Engineer: A loop tryptophan sits beside a helical surface at our site on a ribonuclease HI family protein from Lactobacillales. The binder is a nanobody, numbered sequentially rather than by an antibody scheme.

Target: MLNVNTDAAVKGNPGPAGIGILISGQTIHEQIARPLEGLWDNHQAEFEAILQAMQWLIDHNLTDQMVFLHSDSKTAVDLLHQGTTKNKDFQPYLQAIYELEEYFSYITIDWRSQRHNKGADHLARQALQRARKNK

Starting nanobody: DVQLVESGGGLVQAGGSLGLSCAASGTLNIIGAVGWYRQAPGKQREMVATSVLKSITNYADSAKGRFTISRDNAKNTVYLQMNSLKPEDTAVYYCNYSPSPFSKGGDSYWGQGTQVTVSS

Predicted structure:
Amino acid sequence: MLNVNTDAAVKGNPGPAGIGILISGQTIHEQIARPLEGLWDNHQAEFEAILQAMQWLIDHNLTDQMVFLHSDSKTAVDLLHQGTTKNKDFQPYLQAIYELEEYFSYITIDWRSQRHNKGADHLARQALQRARKNK
Amino acid sequence: DVQLVESGGGLVQAGGSLGLSCAASGTLNIIGAVGWYRQAPGKQREMVATSVLKSITNYADSAKGRFTISRDNAKNTVYLQMNSLKPEDTAVYYCNYSPSPFSKGGDSYWGQGTQVTVSS
């Protein structure tokens, strides 16, 4: 069983961005803070955090177990639960996340409030500061 | 740093088929975008087909229903199957890879190109 927390931090909209990923299990504890290349819409950055967390788990062969992923983006989670959007900028993210779900034996992507996501938020802000200094 | 090498180009009769391949020198990100572009003499380079994963594909109107993009991540290879070829498809075809396709201004990588010539 893995608990995964993701968050994104963006300066402006669009603007420089960083993502934070926390992965916690019985034998694993990973903290990932990544500056993103380019300029990001804040909702797209939240989707990117989810995608990169899922790709990290796939790359590390951690998909044959129960995975519980939480995001504090109500918009991203609601769209993923609805399965569709009229926003052409978000449609590719929904499709990509759904395809990556096929690699997992069991995964959920659910909402969690900011106050219960502070670790991922901290990592995302650290990553954002690095992205701004490098630009 | 990823190098891309296209192959499979050549001379083909109108109505024929041709398969292009693009071999990458390293691992392609699962969520990375791959694509095929073409440039005919005296024209600007144009998109032919792009793909993110297997489920997100885009085709130029001129290619829809005739061309199919695919990829084999185990072989780090991208393909373009071209059917019902027309003389208007004559161009140099280029492979493209974008590691972070959802960003604005992210890096991408290009191959050297392979010539496709469709005779009438």

Analyst: Every structure and outcome here comes from prediction, with no measured affinity behind it.

Engineer: The binder's I30, in CDR1, only grazes target Q55, I58, L100 and Y103. Is the I30→L design a stronger binder than the start?

Analyst: Yes, it is predicted to be stronger, and becomes the incumbent. L30 rests against target Q55 and L100, perhaps because branching farther from the backbone fits this surface better.

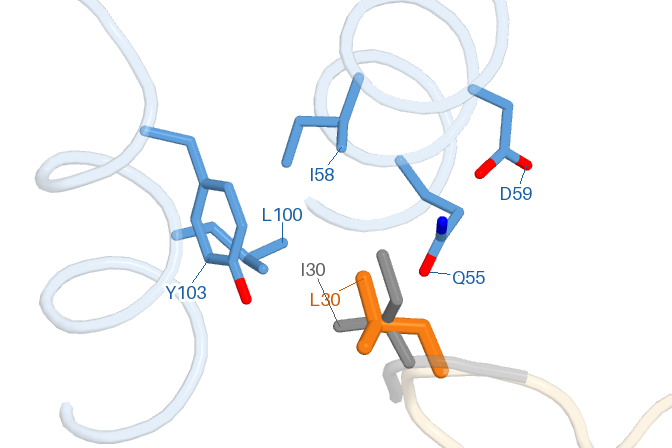
I30→L near Q55 and L100, with the old side chain gray, the new one orange and target residues blue. In every panel, a dashed line is a polar contact in that particular model; the text counts only contacts that most of the models share.

Engineer: Besides that L30 contact, binder S55 hydrogen-bonds to target E99, and binder F102 lies against target L51, P92 and Y93. If we make L30→Q + S55→A + F102→Y, do we lose affinity?

Analyst: Yes, predicted affinity falls sharply, and no reliable pose emerges. Added polarity or a lost hydrogen bond could be responsible, but no single mutation can be blamed.

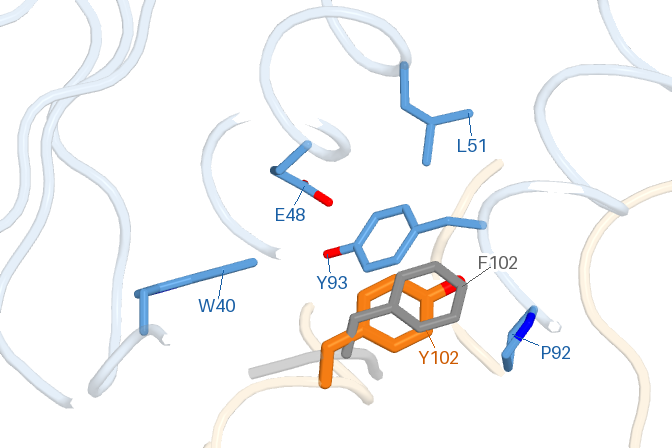
F102→Y, overlaid on the earlier pose, near target W40, L51, P92 and Y93.

Engineer: In CDR2, L53 contacts target A96, E99 and L100. Should L53→K be avoided?

Analyst: Yes, modelled binding drops steeply, leaving no dependable pose. Despite the nearby glutamate, a charge probably sits poorly against alanine and leucine.

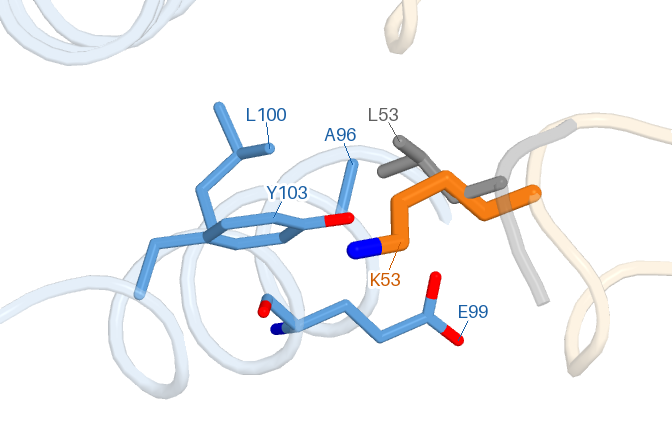
L53→K beside target A96, E99 and L100.

Engineer: Binder L30 sits against target Q55 and L100. Is L30→F likely to gain or lose affinity?

Analyst: It is predicted to lose affinity. F30 keeps both partners, but binder L53 loses its contact with target L100, so the ring may crowd the interface.

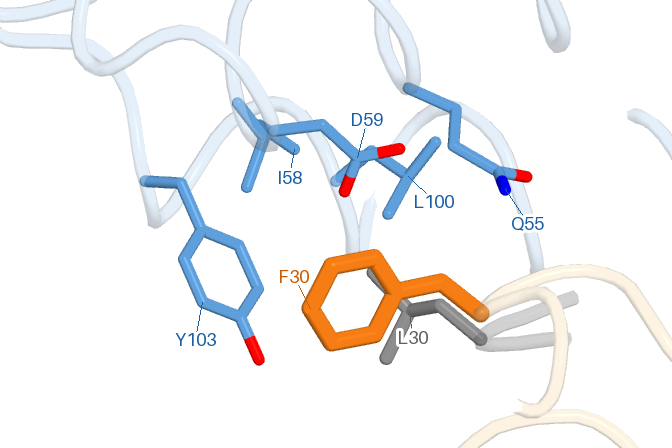
L30→F beside target Q55, I58 and L100.

Engineer: In CDR3, F102 meets target L51, P92 and Y93. Does F102→D leave binding unchanged?

Analyst: No, computed binding goes far down, with no convincing pose. A short, charged aspartate is presumably a poor substitute for a ring covering nonpolar surface.

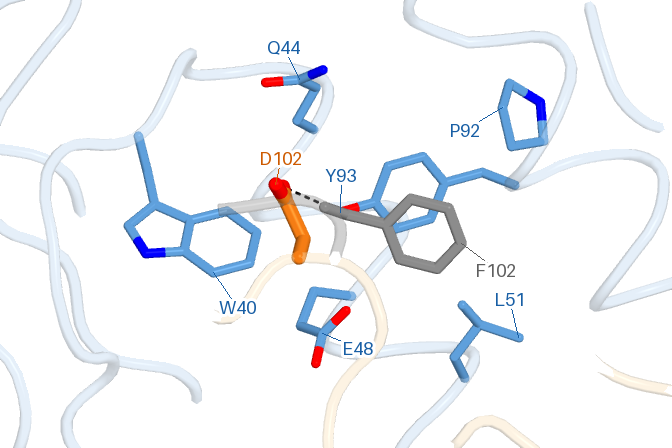
F102→D among target W40, E48, L51, P92 and Y93.

Engineer: Returning to the binder leucine on target Q55 and L100, how would L30→Y change the interaction?

Analyst: It is expected to weaken it. The pose is uncertain, but together with phenylalanine this suggests that aromatic rings are too bulky here.

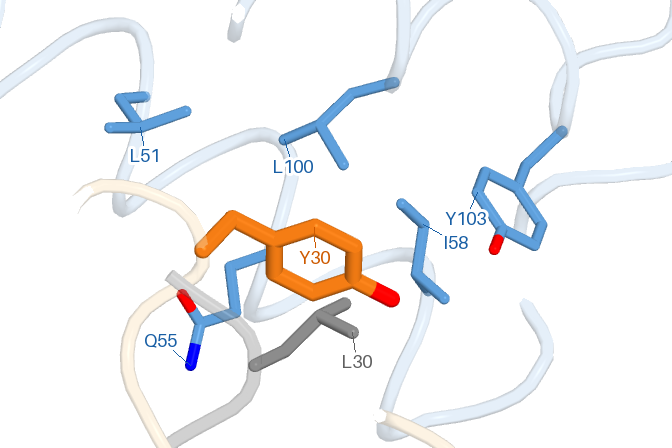
L30→Y near target Q55, L100 and Y103.

Engineer: Binder I31 touches target L51, binder K54 lies against target E99 with a backbone hydrogen bond, and binder D107 sits near the like-charged target E37. Is I31→M + K54→T + D107→Y stronger than the incumbent?

Analyst: No, it is predicted to be much weaker. Without a trustworthy pose or separate designs, the cause stays unresolved.

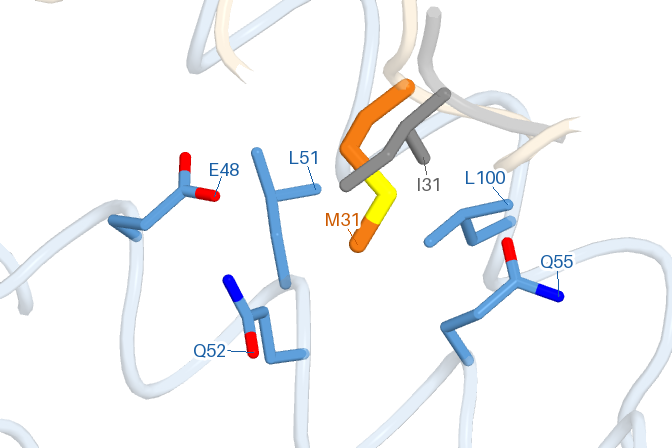
I31→M near target L51, Q52 and Q55.

Engineer: CDR3's S103 rests on the target's tryptophan, W40. Does S103→R cost us affinity?

Analyst: Yes, predicted affinity falls heavily, and the binder has no clear placement. There may be too little room for arginine beside the tryptophan.

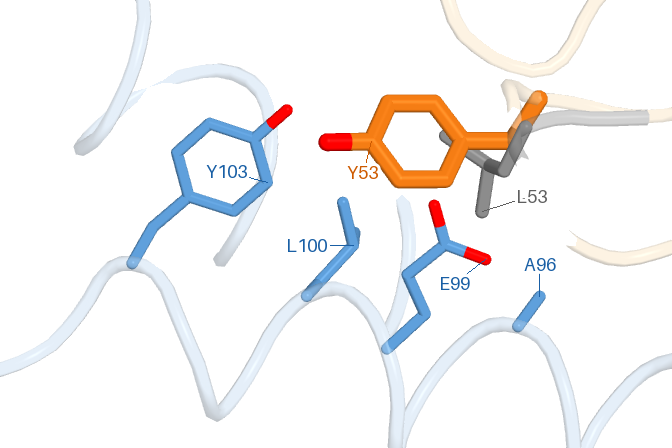
S103→R beside target E37, G38, L39 and W40.

Engineer: Binder L53 still lies on target A96, E99 and L100. Should we avoid L53→Y?

Analyst: Yes, computed binding drops greatly, with no reliable pose. Tyrosine's rigid ring and hydroxyl probably fit badly where leucine meets the helix.

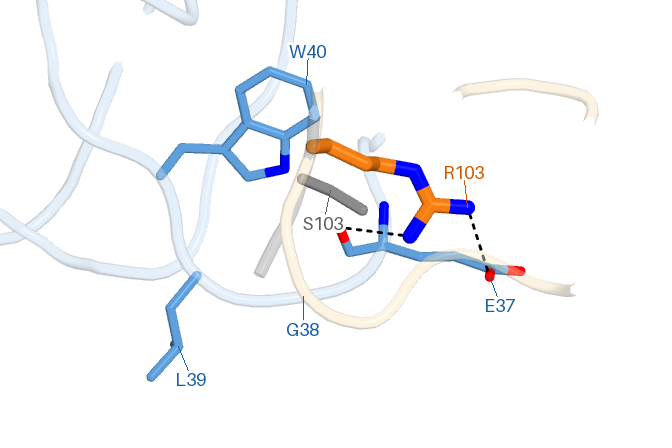
L53→Y, overlaid on the earlier pose, near target A96, E99 and L100.

Engineer: G106 in CDR3 has no consistent target contact. Would G106→A gain or lose affinity?

Analyst: It is predicted to gain, and becomes the incumbent, keeping L30. A106 only brushes target E37, which hardly explains the gain. Alanine might help by restricting the loop's flexibility.

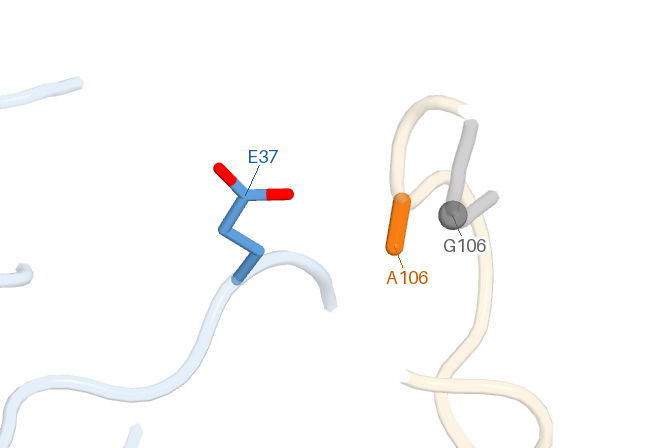
G106→A near target E37.

Engineer: T57 in CDR2 also lacks a lasting target contact. Does T57→I leave binding unchanged?

Analyst: Yes, predicted binding is about the same. I57 makes no regular contact either, which probably explains it. The incumbent keeps T57.

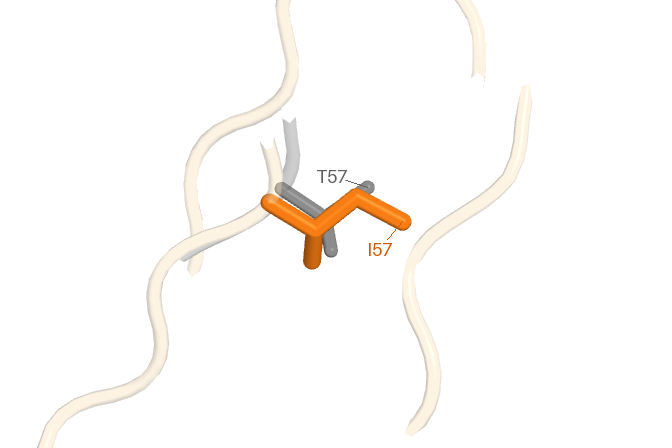
T57→I, with no target residue close enough to draw.

Engineer: Binder N29 grazes target Q55, binder S103 rests on target W40, and binder K104 forms a backbone-to-backbone hydrogen bond with target L39. How would N29→S + S103→G + K104→R change the interaction?

Analyst: It is predicted to strengthen it, so all three join the incumbent. S29 still grazes Q55, R104 keeps the backbone bond, and G103 lightly touches target E37, L39 and W40. Glycine may let the loops settle together, though this design alone cannot assign credit.

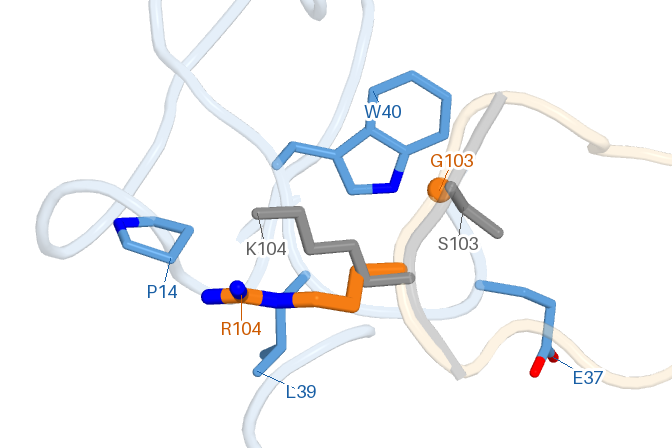
K104→R and S103→G near target P14, E37, L39 and W40.

Engineer: Take binder L53 again, against target A96, E99 and L100. Does L53→Q bind more strongly than the incumbent?

Analyst: No, it is modelled as far weaker. Yet Q53 keeps those partners and hydrogen-bonds to the A96 backbone. Binder S55 gains a hydrogen bond to target Q95, while binder I56 loses target P92. The new bonds probably fail to repay burying a polar amide.

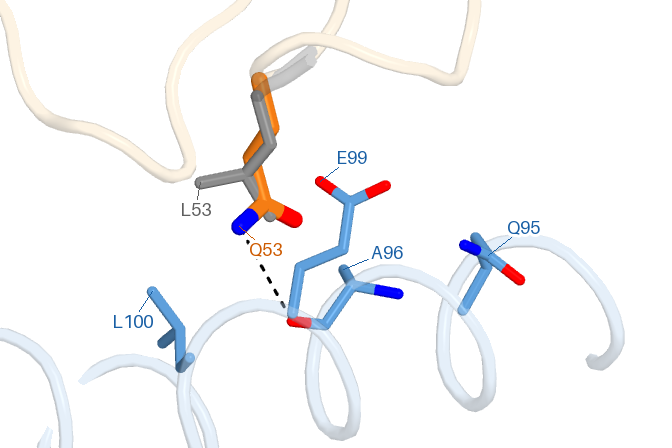
L53→Q beside target Q95, A96, E99 and L100.

Engineer: Binder G103 skims target E37, L39 and W40. If we make G103→S, do we lose affinity?

Analyst: Yes, predicted affinity falls, although serine regains its packing against W40. This reversal isolates glycine as helpful in the incumbent. Considering arginine too, the position seems to favor minimal bulk or a backbone shape that glycine adopts easily.

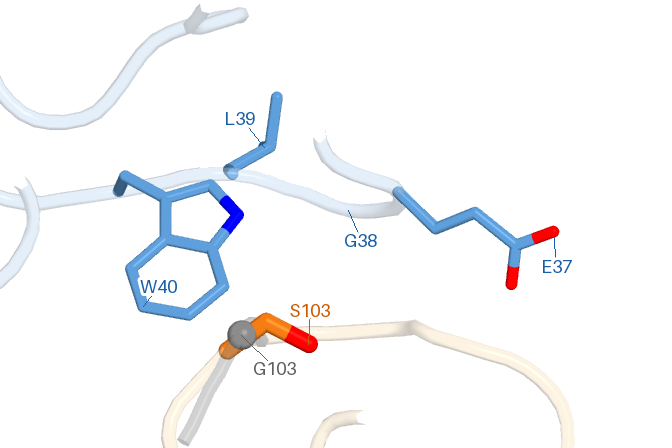
G103→S beside target E37, L39 and W40.

Engineer: CDR2's I56 lies against target P92, Q95 and A96. Should I56→D be avoided?

Analyst: Yes, expected binding drops. D56 has only a glancing contact with P92. Binder K54 gains a salt bridge to target E102, and binder D107 a backbone hydrogen bond to target E37, but these apparently cannot replace the nonpolar packing.

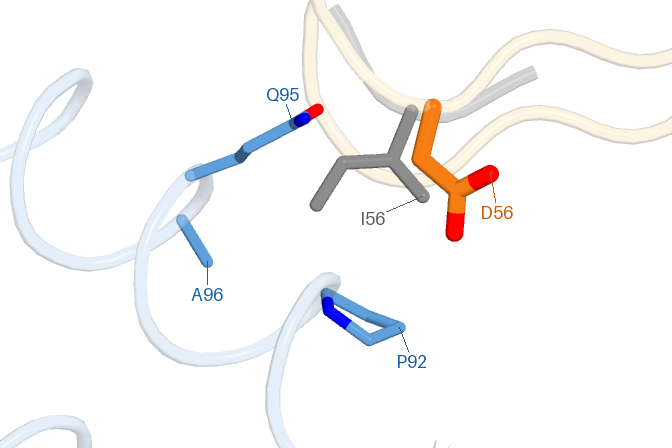
I56→D near target P92, Q95 and A96.

Engineer: Which design is best overall?

Analyst: The one carrying N29→S + I30→L + S103→G + K104→R + G106→A. It is predicted to bind far better than the start, with moderate confidence in its modelled interface.

Its sequence: DVQLVESGGGLVQAGGSLGLSCAASGTLSLIGAVGWYRQAPGKQREMVATSVLKSITNYADSAKGRFTISRDNAKNTVYLQMNSLKPEDTAVYYCNYSPSPFGRGADSYWGQGTQVTVSS

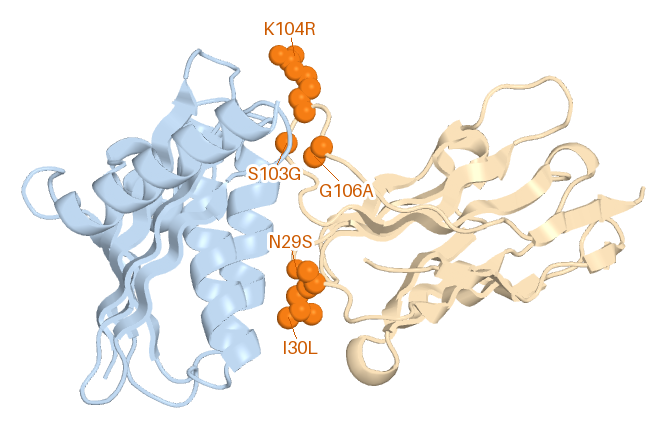
The final complex, with the target pale blue, the binder pale orange and side chains that differ from the start as orange spheres.

Engineer: What does this target want from a binder?

Analyst: The predictions favor well-fitted nonpolar side chains against its helices. Binder L30 meets target Q55 and Y103, L53 meets target A96, E99 and L100, and I56 meets target P92, Q95 and A96. The ring of binder F102 spans target W40, P92 and Y93. Binder I31 also lies along the helices, though it is never mutated alone.

Hydrogen bonds, largely through the backbone, tie binder K54 and S55 to target E99, and binder R104 to target L39. Side-chain preferences at those positions remain open. Beside the tryptophan's loop, the predictions favor small binder residues: glycine at 103 and alanine at 106.

They disfavor aromatic rings at binder positions 30 and 53, lysine or glutamine at 53, aspartate at 56 or 102, and added bulk at 103. Trading nonpolar packing for extra polar contacts is not predicted to pay here.